The target is dUTP diphosphatase from Bacteroidales.

Target sequence: MRIKIKKLNERAIMPEKKTQYAAAYDLAVPRDFIIRPGRQVVPLGLAIELPYGYEAKIEPRSGYSSKGFAGYRADTQQCFDADVIIGKIDADYRGGIGVIVISREPLMFTIRSGQRIAQLTIYRCEDAEFEEVDDLEMTNRGEGGFGHTGA

Starting minibinder: MNLFDIPKEIKRMADKMGVKLTKKQIGDIFEEAVDEVDKDKKGYFSEDEMNQMLEVAERKIKQ

Structure prediction before any mutation:
Amino acid sequence: MRIKIKKLNERAIMPEKKTQYAAAYDLAVPRDFIIRPGRQVVPLGLAIELPYGYEAKIEPRSGYSSKGFAGYRADTQQCFDADVIIGKIDADYRGGIGVIVISREPLMFTIRSGQRIAQLTIYRCEDAEFEEVDDLEMTNRGEGGFGHTGA
Amino acid sequence: MNLFDIPKEIKRMADKMGVKLTKKQIGDIFEEAVDEVDKDKKGYFSEDEMNQMLEVAERKIKQ
Repeated sequence: MRIKIKKLNERAIMPEKKTQYAAAYDLAVPRDFIIRPGRQVVPLGLAIELPYGYEAKIEPRSGYSSKGFAGYRADTQQCFDADVIIGKIDADYRGGIGVIVISREPLMFTIRSGQRIAQLTIYRCEDAEFEEVDDLEMTNRGEGGFGHTGA
Repeated sequence: MNLFDIPKEIKRMADKMGVKLTKKQIGDIFEEAVDEVDKDKKGYFSEDEMNQMLEVAERKIKQ
């Protein structure tokens, strides 16, 4: 599948798959950025054109989720208590892509140009028609057929 | 100049002025300069804005 990407400035970094088997594409920040306590959007300087029937999500990196958000305070590299909140990109969105970051740190920290802070995953999505009903069918989950065993 | 070079420049300026700063003091001056220049809290800085940060930091060192 071919997805058109526009760089909104010359600093923007194309999404990159680290291996041919990677499930997602790394997203790098185009410039140094200050992460403050609370919520902010880190702009990536990219816009994408998804085919209809597809969506994209900007997701946390697993290493950042498990080990903390990498960054700097002064010249000291460390992990911070901050997380990426999933952002959804619909097929008709043409605006700039940003990474939503929530920091629980009491103080600011810095991230550097080129640092990979999130990942992009492409999903096929279905249109749904919802039918309102009074009741839903019960299901048996687990091992057996209904009424025979419990056994 | 990069944003992360600012703390190093603060230390360099203080050394030239004969002022000894701890890492905490350098960090405090940096954060004050960020907040003074980045009033919109956009989180990124032009080269002109980074130069303004250095001007703010110089005043803070003298305090």

Every structure and outcome here is a computer prediction, not a laboratory measurement.

## Mutant 1: position 3

Changing leucine 3 to tryptophan is predicted to make the binder far less potent than the starting design. Leu3, in the binder's first helix, rests against target Asp32 and Ile34 and hydrogen bonds to Asp32 through its backbone. With tryptophan, the model cannot place the binder reliably. The double ring is probably too large for the space that leucine fills.

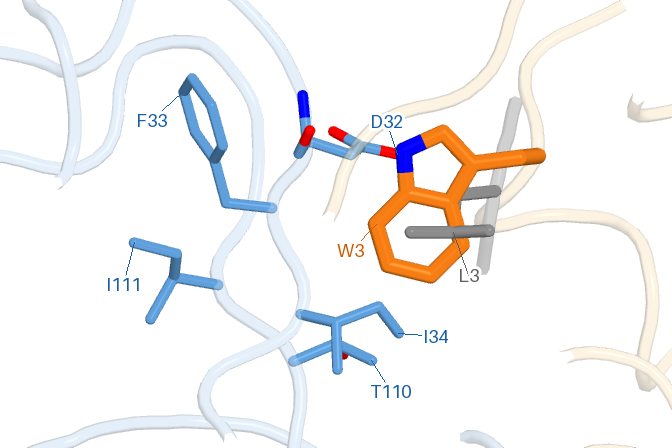
Leucine 3 to tryptophan near target Asp32, Ile34 and Thr110, with the old side chain gray, the new one orange and target residues blue. The close-ups each come from a single predicted structure, whose polar contacts are dashed; the discussion ignores those that don't recur across predictions.

## Mutant 2: position 43

The model says glycine 43 to isoleucine greatly weakens the interface. Gly43 sits in a binder loop and makes a backbone-to-backbone hydrogen bond with target Ile34, and the mutant has no dependable binding position. Glycine lets backbones approach closely and adopt unusual angles, so adding a side chain may obstruct this pairing.

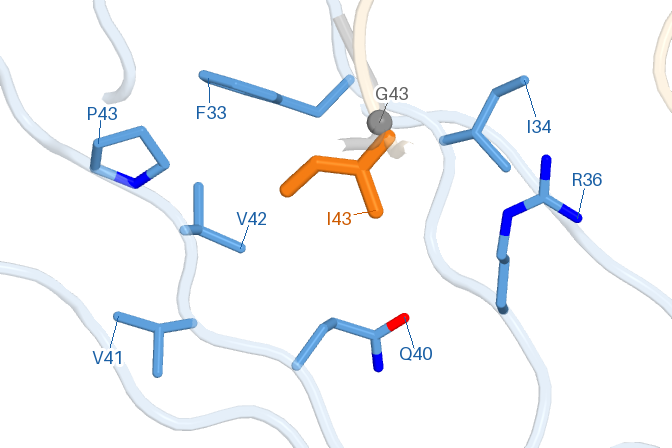
Glycine 43 to isoleucine, with target Phe33, Ile34 and Arg36.

## Mutant 3: position 4

The short version for phenylalanine 4 to glutamine: likely better binding. Phe4, in the first helix, lies against target Arg112. Gln4 keeps that contact, adds a hydrogen bond to Arg112 and makes a backbone hydrogen bond to target Asp32. An amide can accept a hydrogen bond from arginine, which plausibly helps here. This mutant becomes the working design.

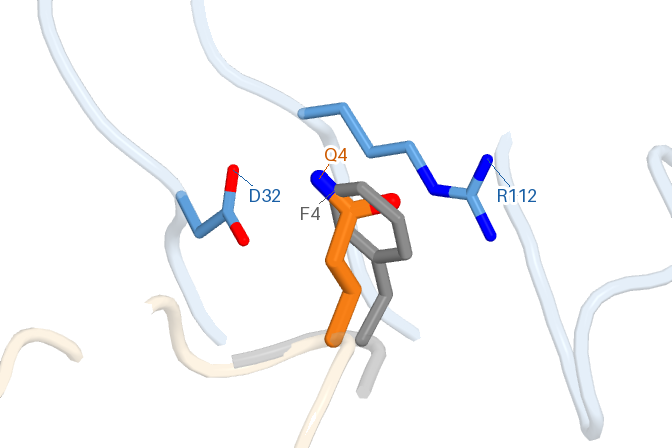
Phenylalanine 4 to glutamine, with target Asp32 and Arg112.

## Mutant 4: position 42

Swapping lysine 42 to arginine may leave the binder less potent than the working design. Both side chains are positively charged, and both only graze target Phe33 from the binder's loop. The contacts don't explain the predicted loss. Lys42 stays.

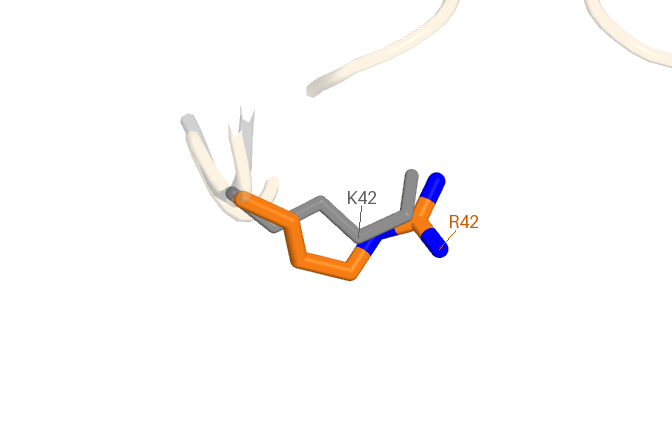
Lysine 42 to arginine, with no target residue near enough to be drawn.

## Mutant 5: position 31

According to the model, glutamate 31 to methionine strengthens the interface. This position in the binder's second helix leans on target Met108 before and after the change. The likely difference is chemical: a flexible, nonpolar side chain is a better neighbor for methionine than a charged carboxylate that prefers water. Met31 joins Gln4 in the working design.

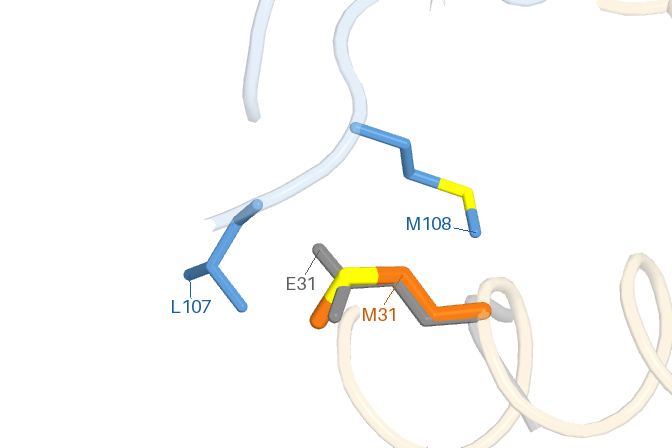
Glutamate 31 to methionine, with target Leu107 and Met108.

## Mutant 6: position 30

For phenylalanine 30 to tyrosine, the forecast is worse binding. Phe30, in the second helix, sits against target Ile34, whereas Tyr30 only brushes Ile34 and Thr110. Elsewhere, binder Phe45 loses a backbone hydrogen bond to target Arg31. The added hydroxyl may fit poorly at this nonpolar contact and nudge the binder out of place. The working design keeps Phe30.

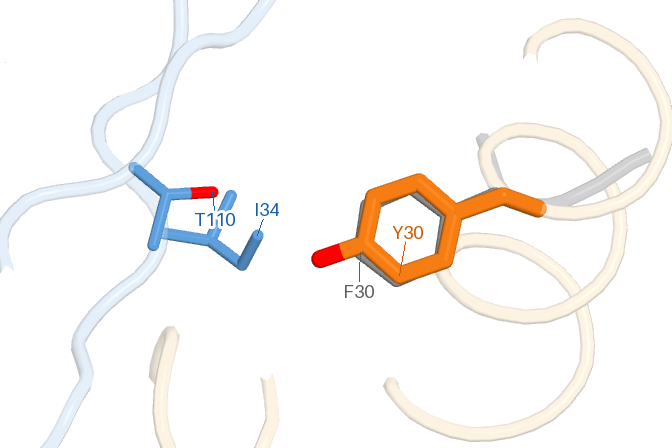
Phenylalanine 30 to tyrosine, with target Ile34 and Thr110.

## Mutant 7: positions 31 and 34

Combining methionine 31 to glutamate with valine 34 to alanine is expected to lower the binder's potency. Glu31 still meets target Met108. Binder Val34, also in the second helix, touches both Ile34 and Met108 on the target, but the shorter alanine reaches only Met108. Binder Phe30 picks up a contact with target Thr110.

Returning to glutamate undoes an earlier gain, so the loss can't be pinned on the alanine. Neither mutation is kept.

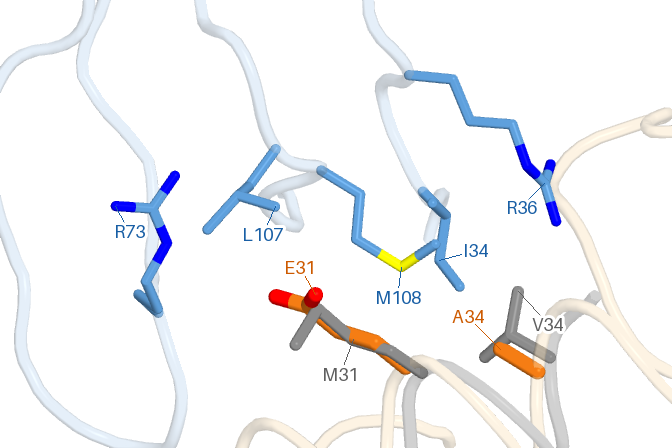
Methionine 31 to glutamate and valine 34 to alanine, with target Ile34, Leu107 and Met108.

## Mutant 8: positions 8 and 35

The model says lysine 8 to arginine plus aspartate 35 to tryptophan sharply weakens the interface. Lys8, in the first helix, has only a glancing contact with target Asp75, and Arg8 has no lasting contact at all. Asp35, in the second helix, forms a salt bridge with target Arg36. Trp35 lies against Arg36 and Met108 but has no charge to offer. The missing salt bridge is a plausible cause, though the mutations aren't tested separately.

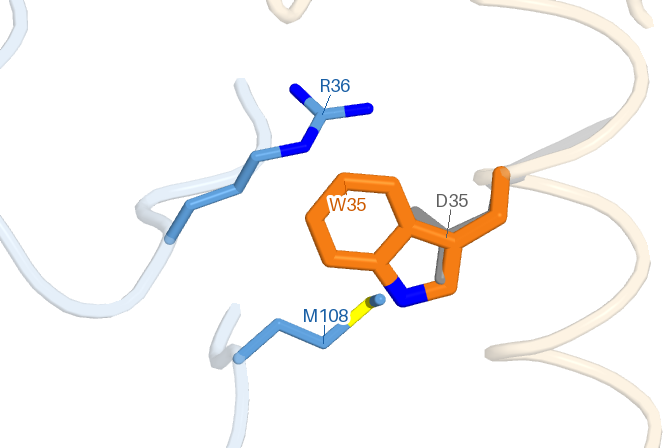
Aspartate 35 to tryptophan, with target Arg36 and Met108.

## Mutant 9: positions 30 and 35

The short version for phenylalanine 30 to alanine with aspartate 35 to asparagine: likely much worse binding. The model no longer settles on a position for the binder. Alanine removes the ring that meets target Ile34, while asparagine keeps aspartate's shape but drops the charge that pairs with target Arg36. Either loss, or both, could be responsible.

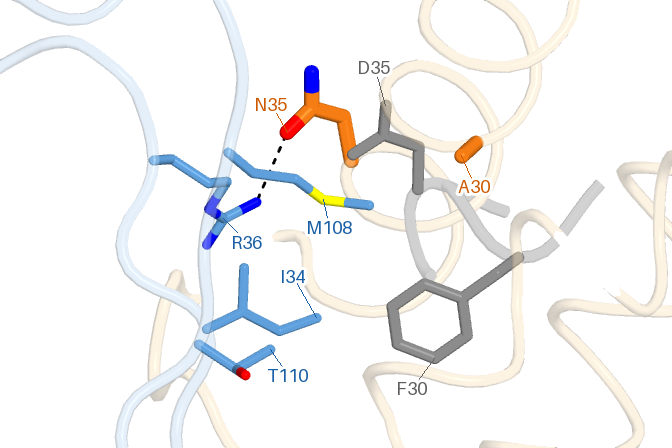
Phenylalanine 30 to alanine and aspartate 35 to asparagine, with target Ile34, Arg36 and Met108.

## Mutant 10: positions 41 and 43

Together, lysine 41 to glutamine and glycine 43 to aspartate may render the binder far less potent. In the working design's loop, Lys41 lies along target Arg36 and Gly43 pairs with the backbone of target Ile34. The mutant's placement is too uncertain to read contacts from. As with isoleucine earlier, the result fits the idea that position 43 has no room for a side chain, although Gln41 may contribute.

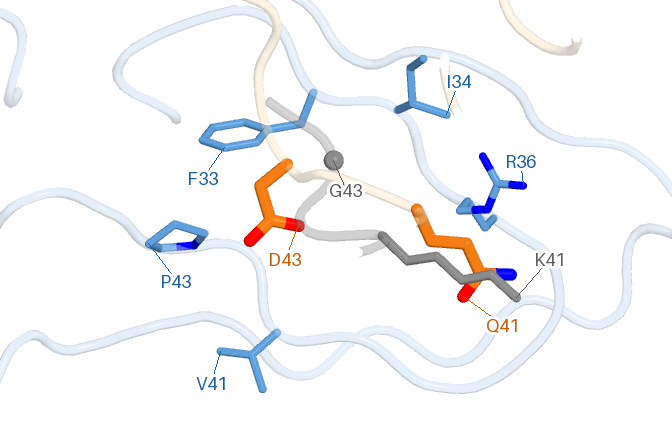
Lysine 41 to glutamine and glycine 43 to aspartate, with target Phe33, Ile34 and Arg36.

## Mutant 11: positions 30 and 35

In the model, phenylalanine 30 to tyrosine with aspartate 35 to glutamate weakens the interface. Tyr30 again trades a solid contact with target Ile34 for light ones with Ile34 and Thr110. Glu35 preserves the salt bridge to target Arg36 and also reaches Met108. Tyrosine alone already carries a predicted cost, so glutamate may be tolerated, but it doesn't rescue the pair.

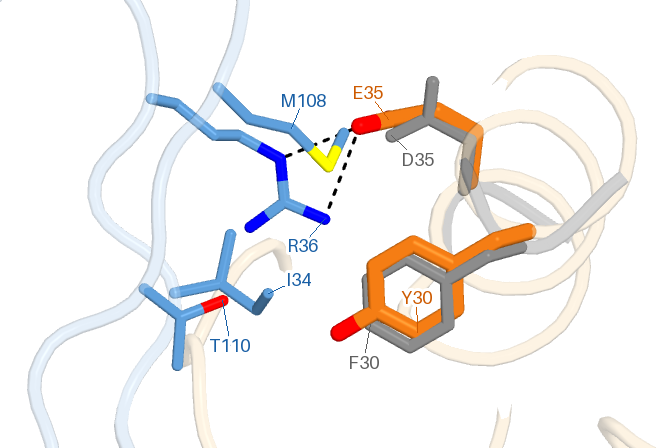
Phenylalanine 30 to tyrosine and aspartate 35 to glutamate, with target Ile34, Arg36, Met108 and Thr110.

## Mutant 12: positions 3 and 45

For leucine 3 to glutamine with phenylalanine 45 to leucine, expect much worse binding. Before the change, Leu3 sits against target Asp32 and Ile34, and the backbone of loop residue Phe45 hydrogen bonds to target Arg31. Afterward, no trustworthy arrangement emerges. One mutation makes a nonpolar contact polar and the other removes a ring that may support the loop, and their effects can't be separated.

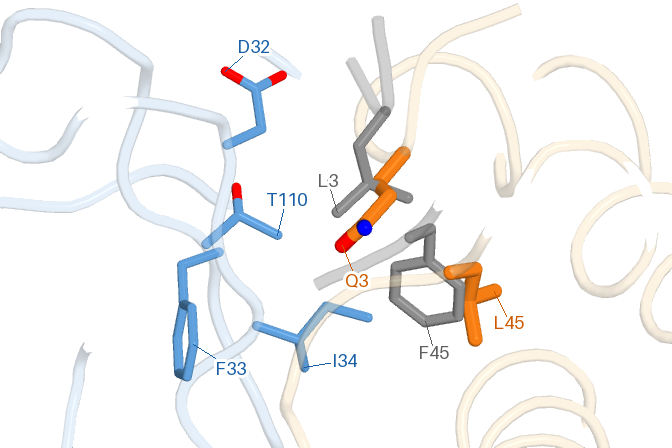
Leucine 3 to glutamine and phenylalanine 45 to leucine, with target Asp32, Phe33 and Ile34.

## Mutant 13: positions 4 and 24

Pairing glutamine 4 to phenylalanine with lysine 24 to glutamine is predicted to make the binder more potent. Position 4 gives up its hydrogen bonds to target Asp32 and Arg112, but the ring now nestles against Asp32, Tyr72, Thr110 and Arg112. Binder Leu3 also gains contact with Thr110. Position 24, in the second helix, has no persistent target contact in either form.

This restores the phenylalanine that glutamine beat earlier. The ring touches more of the target than it did at the start, perhaps because the binder sits differently with Met31 and Gln24, but neither new mutation can take the credit alone. Both enter the working design.

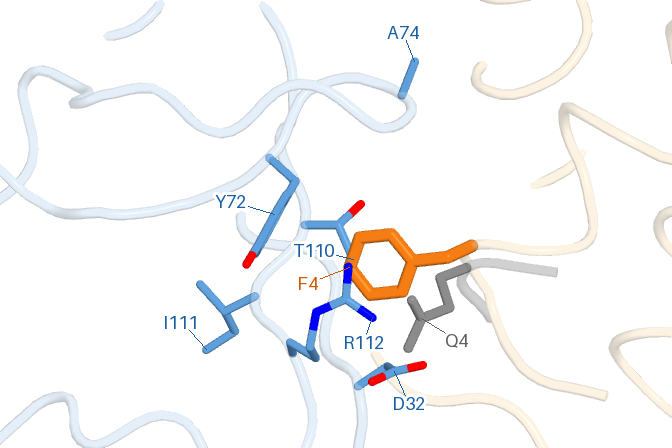
Glutamine 4 to phenylalanine, with target Asp32, Tyr72, Thr110 and Arg112.

## Mutant 14: position 38

The model says aspartate 38 to glutamine substantially weakens the interface. Asp38, in the binder's loop, forms a salt bridge with target Arg36, and Gln38 replaces it with a neutral hydrogen bond. Binder Tyr44 gains contacts with target Pro30 and Asp32 and a hydrogen bond to the backbone of Pro43, yet these don't compensate. Since this is a lone mutation, it suggests that the negative charge matters here.

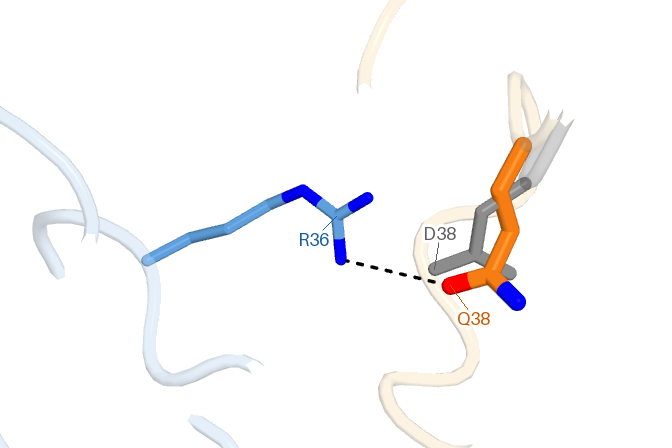
Aspartate 38 to glutamine, with target Arg36.

## Mutant 15: positions 34 and 38

The short version for valine 34 to isoleucine with aspartate 38 to phenylalanine: likely far worse binding. The model can't dock this mutant with any certainty. Phenylalanine cannot form the salt bridge to target Arg36, and isoleucine adds bulk where valine fits against target Ile34 and Met108. The previous mutant makes the lost charge a natural suspect, leaving isoleucine's own effect unknown.

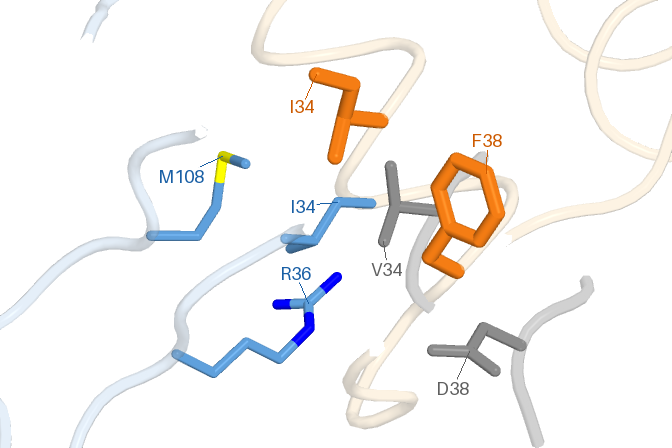
Valine 34 to isoleucine and aspartate 38 to phenylalanine, with target Ile34, Arg36 and Met108.

## Mutant 16: position 45

Changing phenylalanine 45 to histidine may make the binder much less potent. Like Phe45, His45 touches target Ile34, and it adds a backbone hydrogen bond to target Arg31. Binder Tyr44 gains contacts with target Val29, Pro30 and Asp32, but binder Phe30 loses its hold on Ile34. A smaller, more polar ring may disturb the nonpolar cluster around Ile34, at a cost the new contacts don't repay.

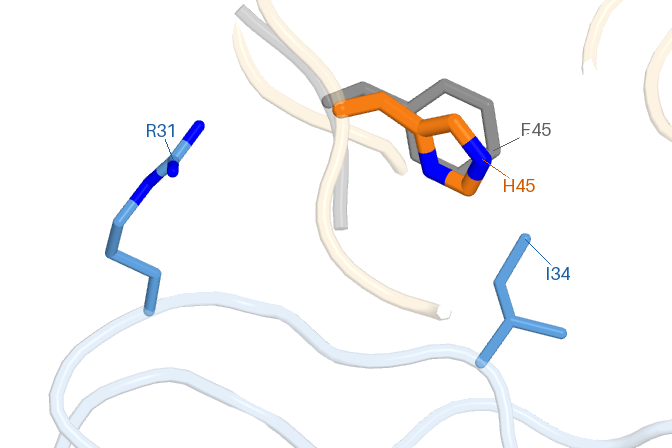
Phenylalanine 45 to histidine, with target Arg31 and Ile34.

## Mutant 17: positions 42 and 44

According to the model, lysine 42 to leucine with tyrosine 44 to histidine greatly weakens the interface. Leu42 skims target Phe33 just as lysine does. His44 keeps tyrosine's contacts with target Arg31 and Phe33 and even adds a hydrogen bond to Arg31. The contacts don't account for the drop, and either loop mutation could be behind it.

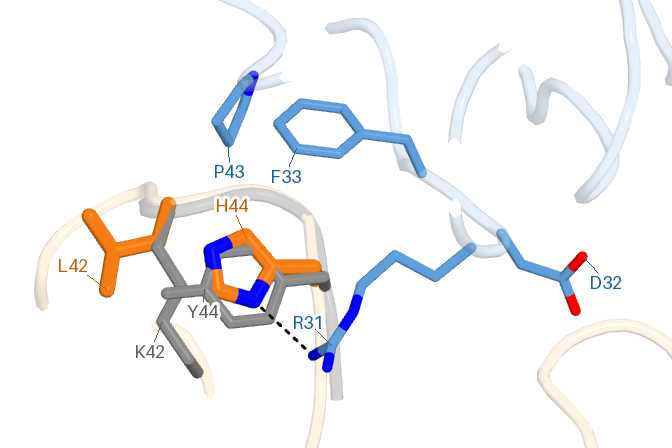
Lysine 42 to leucine and tyrosine 44 to histidine, with target Arg31 and Phe33.

## Mutant 18: positions 41 and 44

For lysine 41 to methionine with tyrosine 44 to aspartate, the forecast is much worse binding. The binder's position on the target becomes uncertain. Methionine removes the charge from the side chain alongside target Arg36, and aspartate removes the ring lying against target Arg31 and Phe33. Losing that broad, flat surface could well be costly, but Met41 may share the blame.

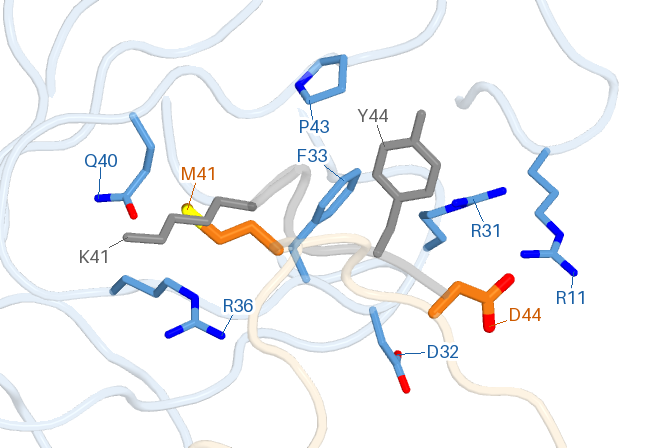
Lysine 41 to methionine and tyrosine 44 to aspartate, with target Arg31, Phe33 and Arg36.

## Mutant 19: position 44

Changing tyrosine 44 to phenylalanine is predicted to leave the binder about equally potent. Phe44 meets target Arg31 and Phe33 just as Tyr44 does, which suggests that the ring does the work and the hydroxyl is dispensable. With nothing gained, the working design keeps tyrosine.

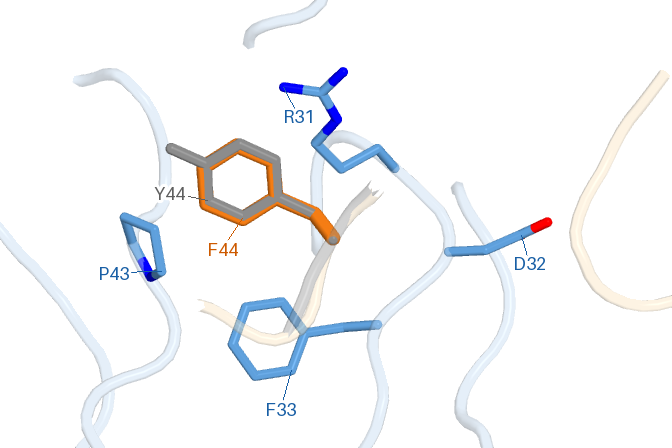
Tyrosine 44 to phenylalanine, with target Arg31 and Phe33.

## What this target wants

The best design is mutant 13, with a confidently modelled interface and predicted binding far better than at the start. Because position 4 returns to phenylalanine, its only net changes are lysine 24 to glutamine and glutamate 31 to methionine.

Final sequence: MNLFDIPKEIKRMADKMGVKLTKQQIGDIFMEAVDEVDKDKKGYFSEDEMNQMLEVAERKIKQ

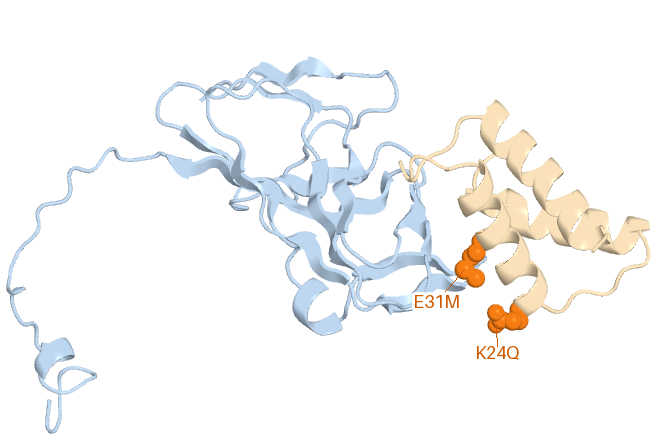
The final complex, with the target pale blue, the binder pale orange and the side chains that differ from the start as orange spheres.

The predictions favor a snug, nonpolar cover for target Ile34, supplied by binder Leu3, Phe30, Val34 and Phe45. Beside it, they prefer methionine to glutamate at binder position 31, facing target Leu107 and Met108. Position 4 depends on context: glutamine does better in the starting design, while the best design spreads a phenylalanine across target Asp32, Tyr72, Thr110 and Arg112.

They also favor negative charge next to target Arg36, from binder Asp35 and Asp38, with the clearest evidence at position 38. In the loop, they favor glycine at 43 for backbone pairing with target Ile34, and tyrosine or phenylalanine at 44 against target Arg31 and Phe33. No mutant improves on the binder's Lys41 or Lys42.

The changes to avoid, by these predictions, are extra bulk at binder positions 3 and 43, more polar rings at 30 and 45, and neutral replacements for the aspartates. Extra contacts or hydrogen bonds do not make up for disturbing those features.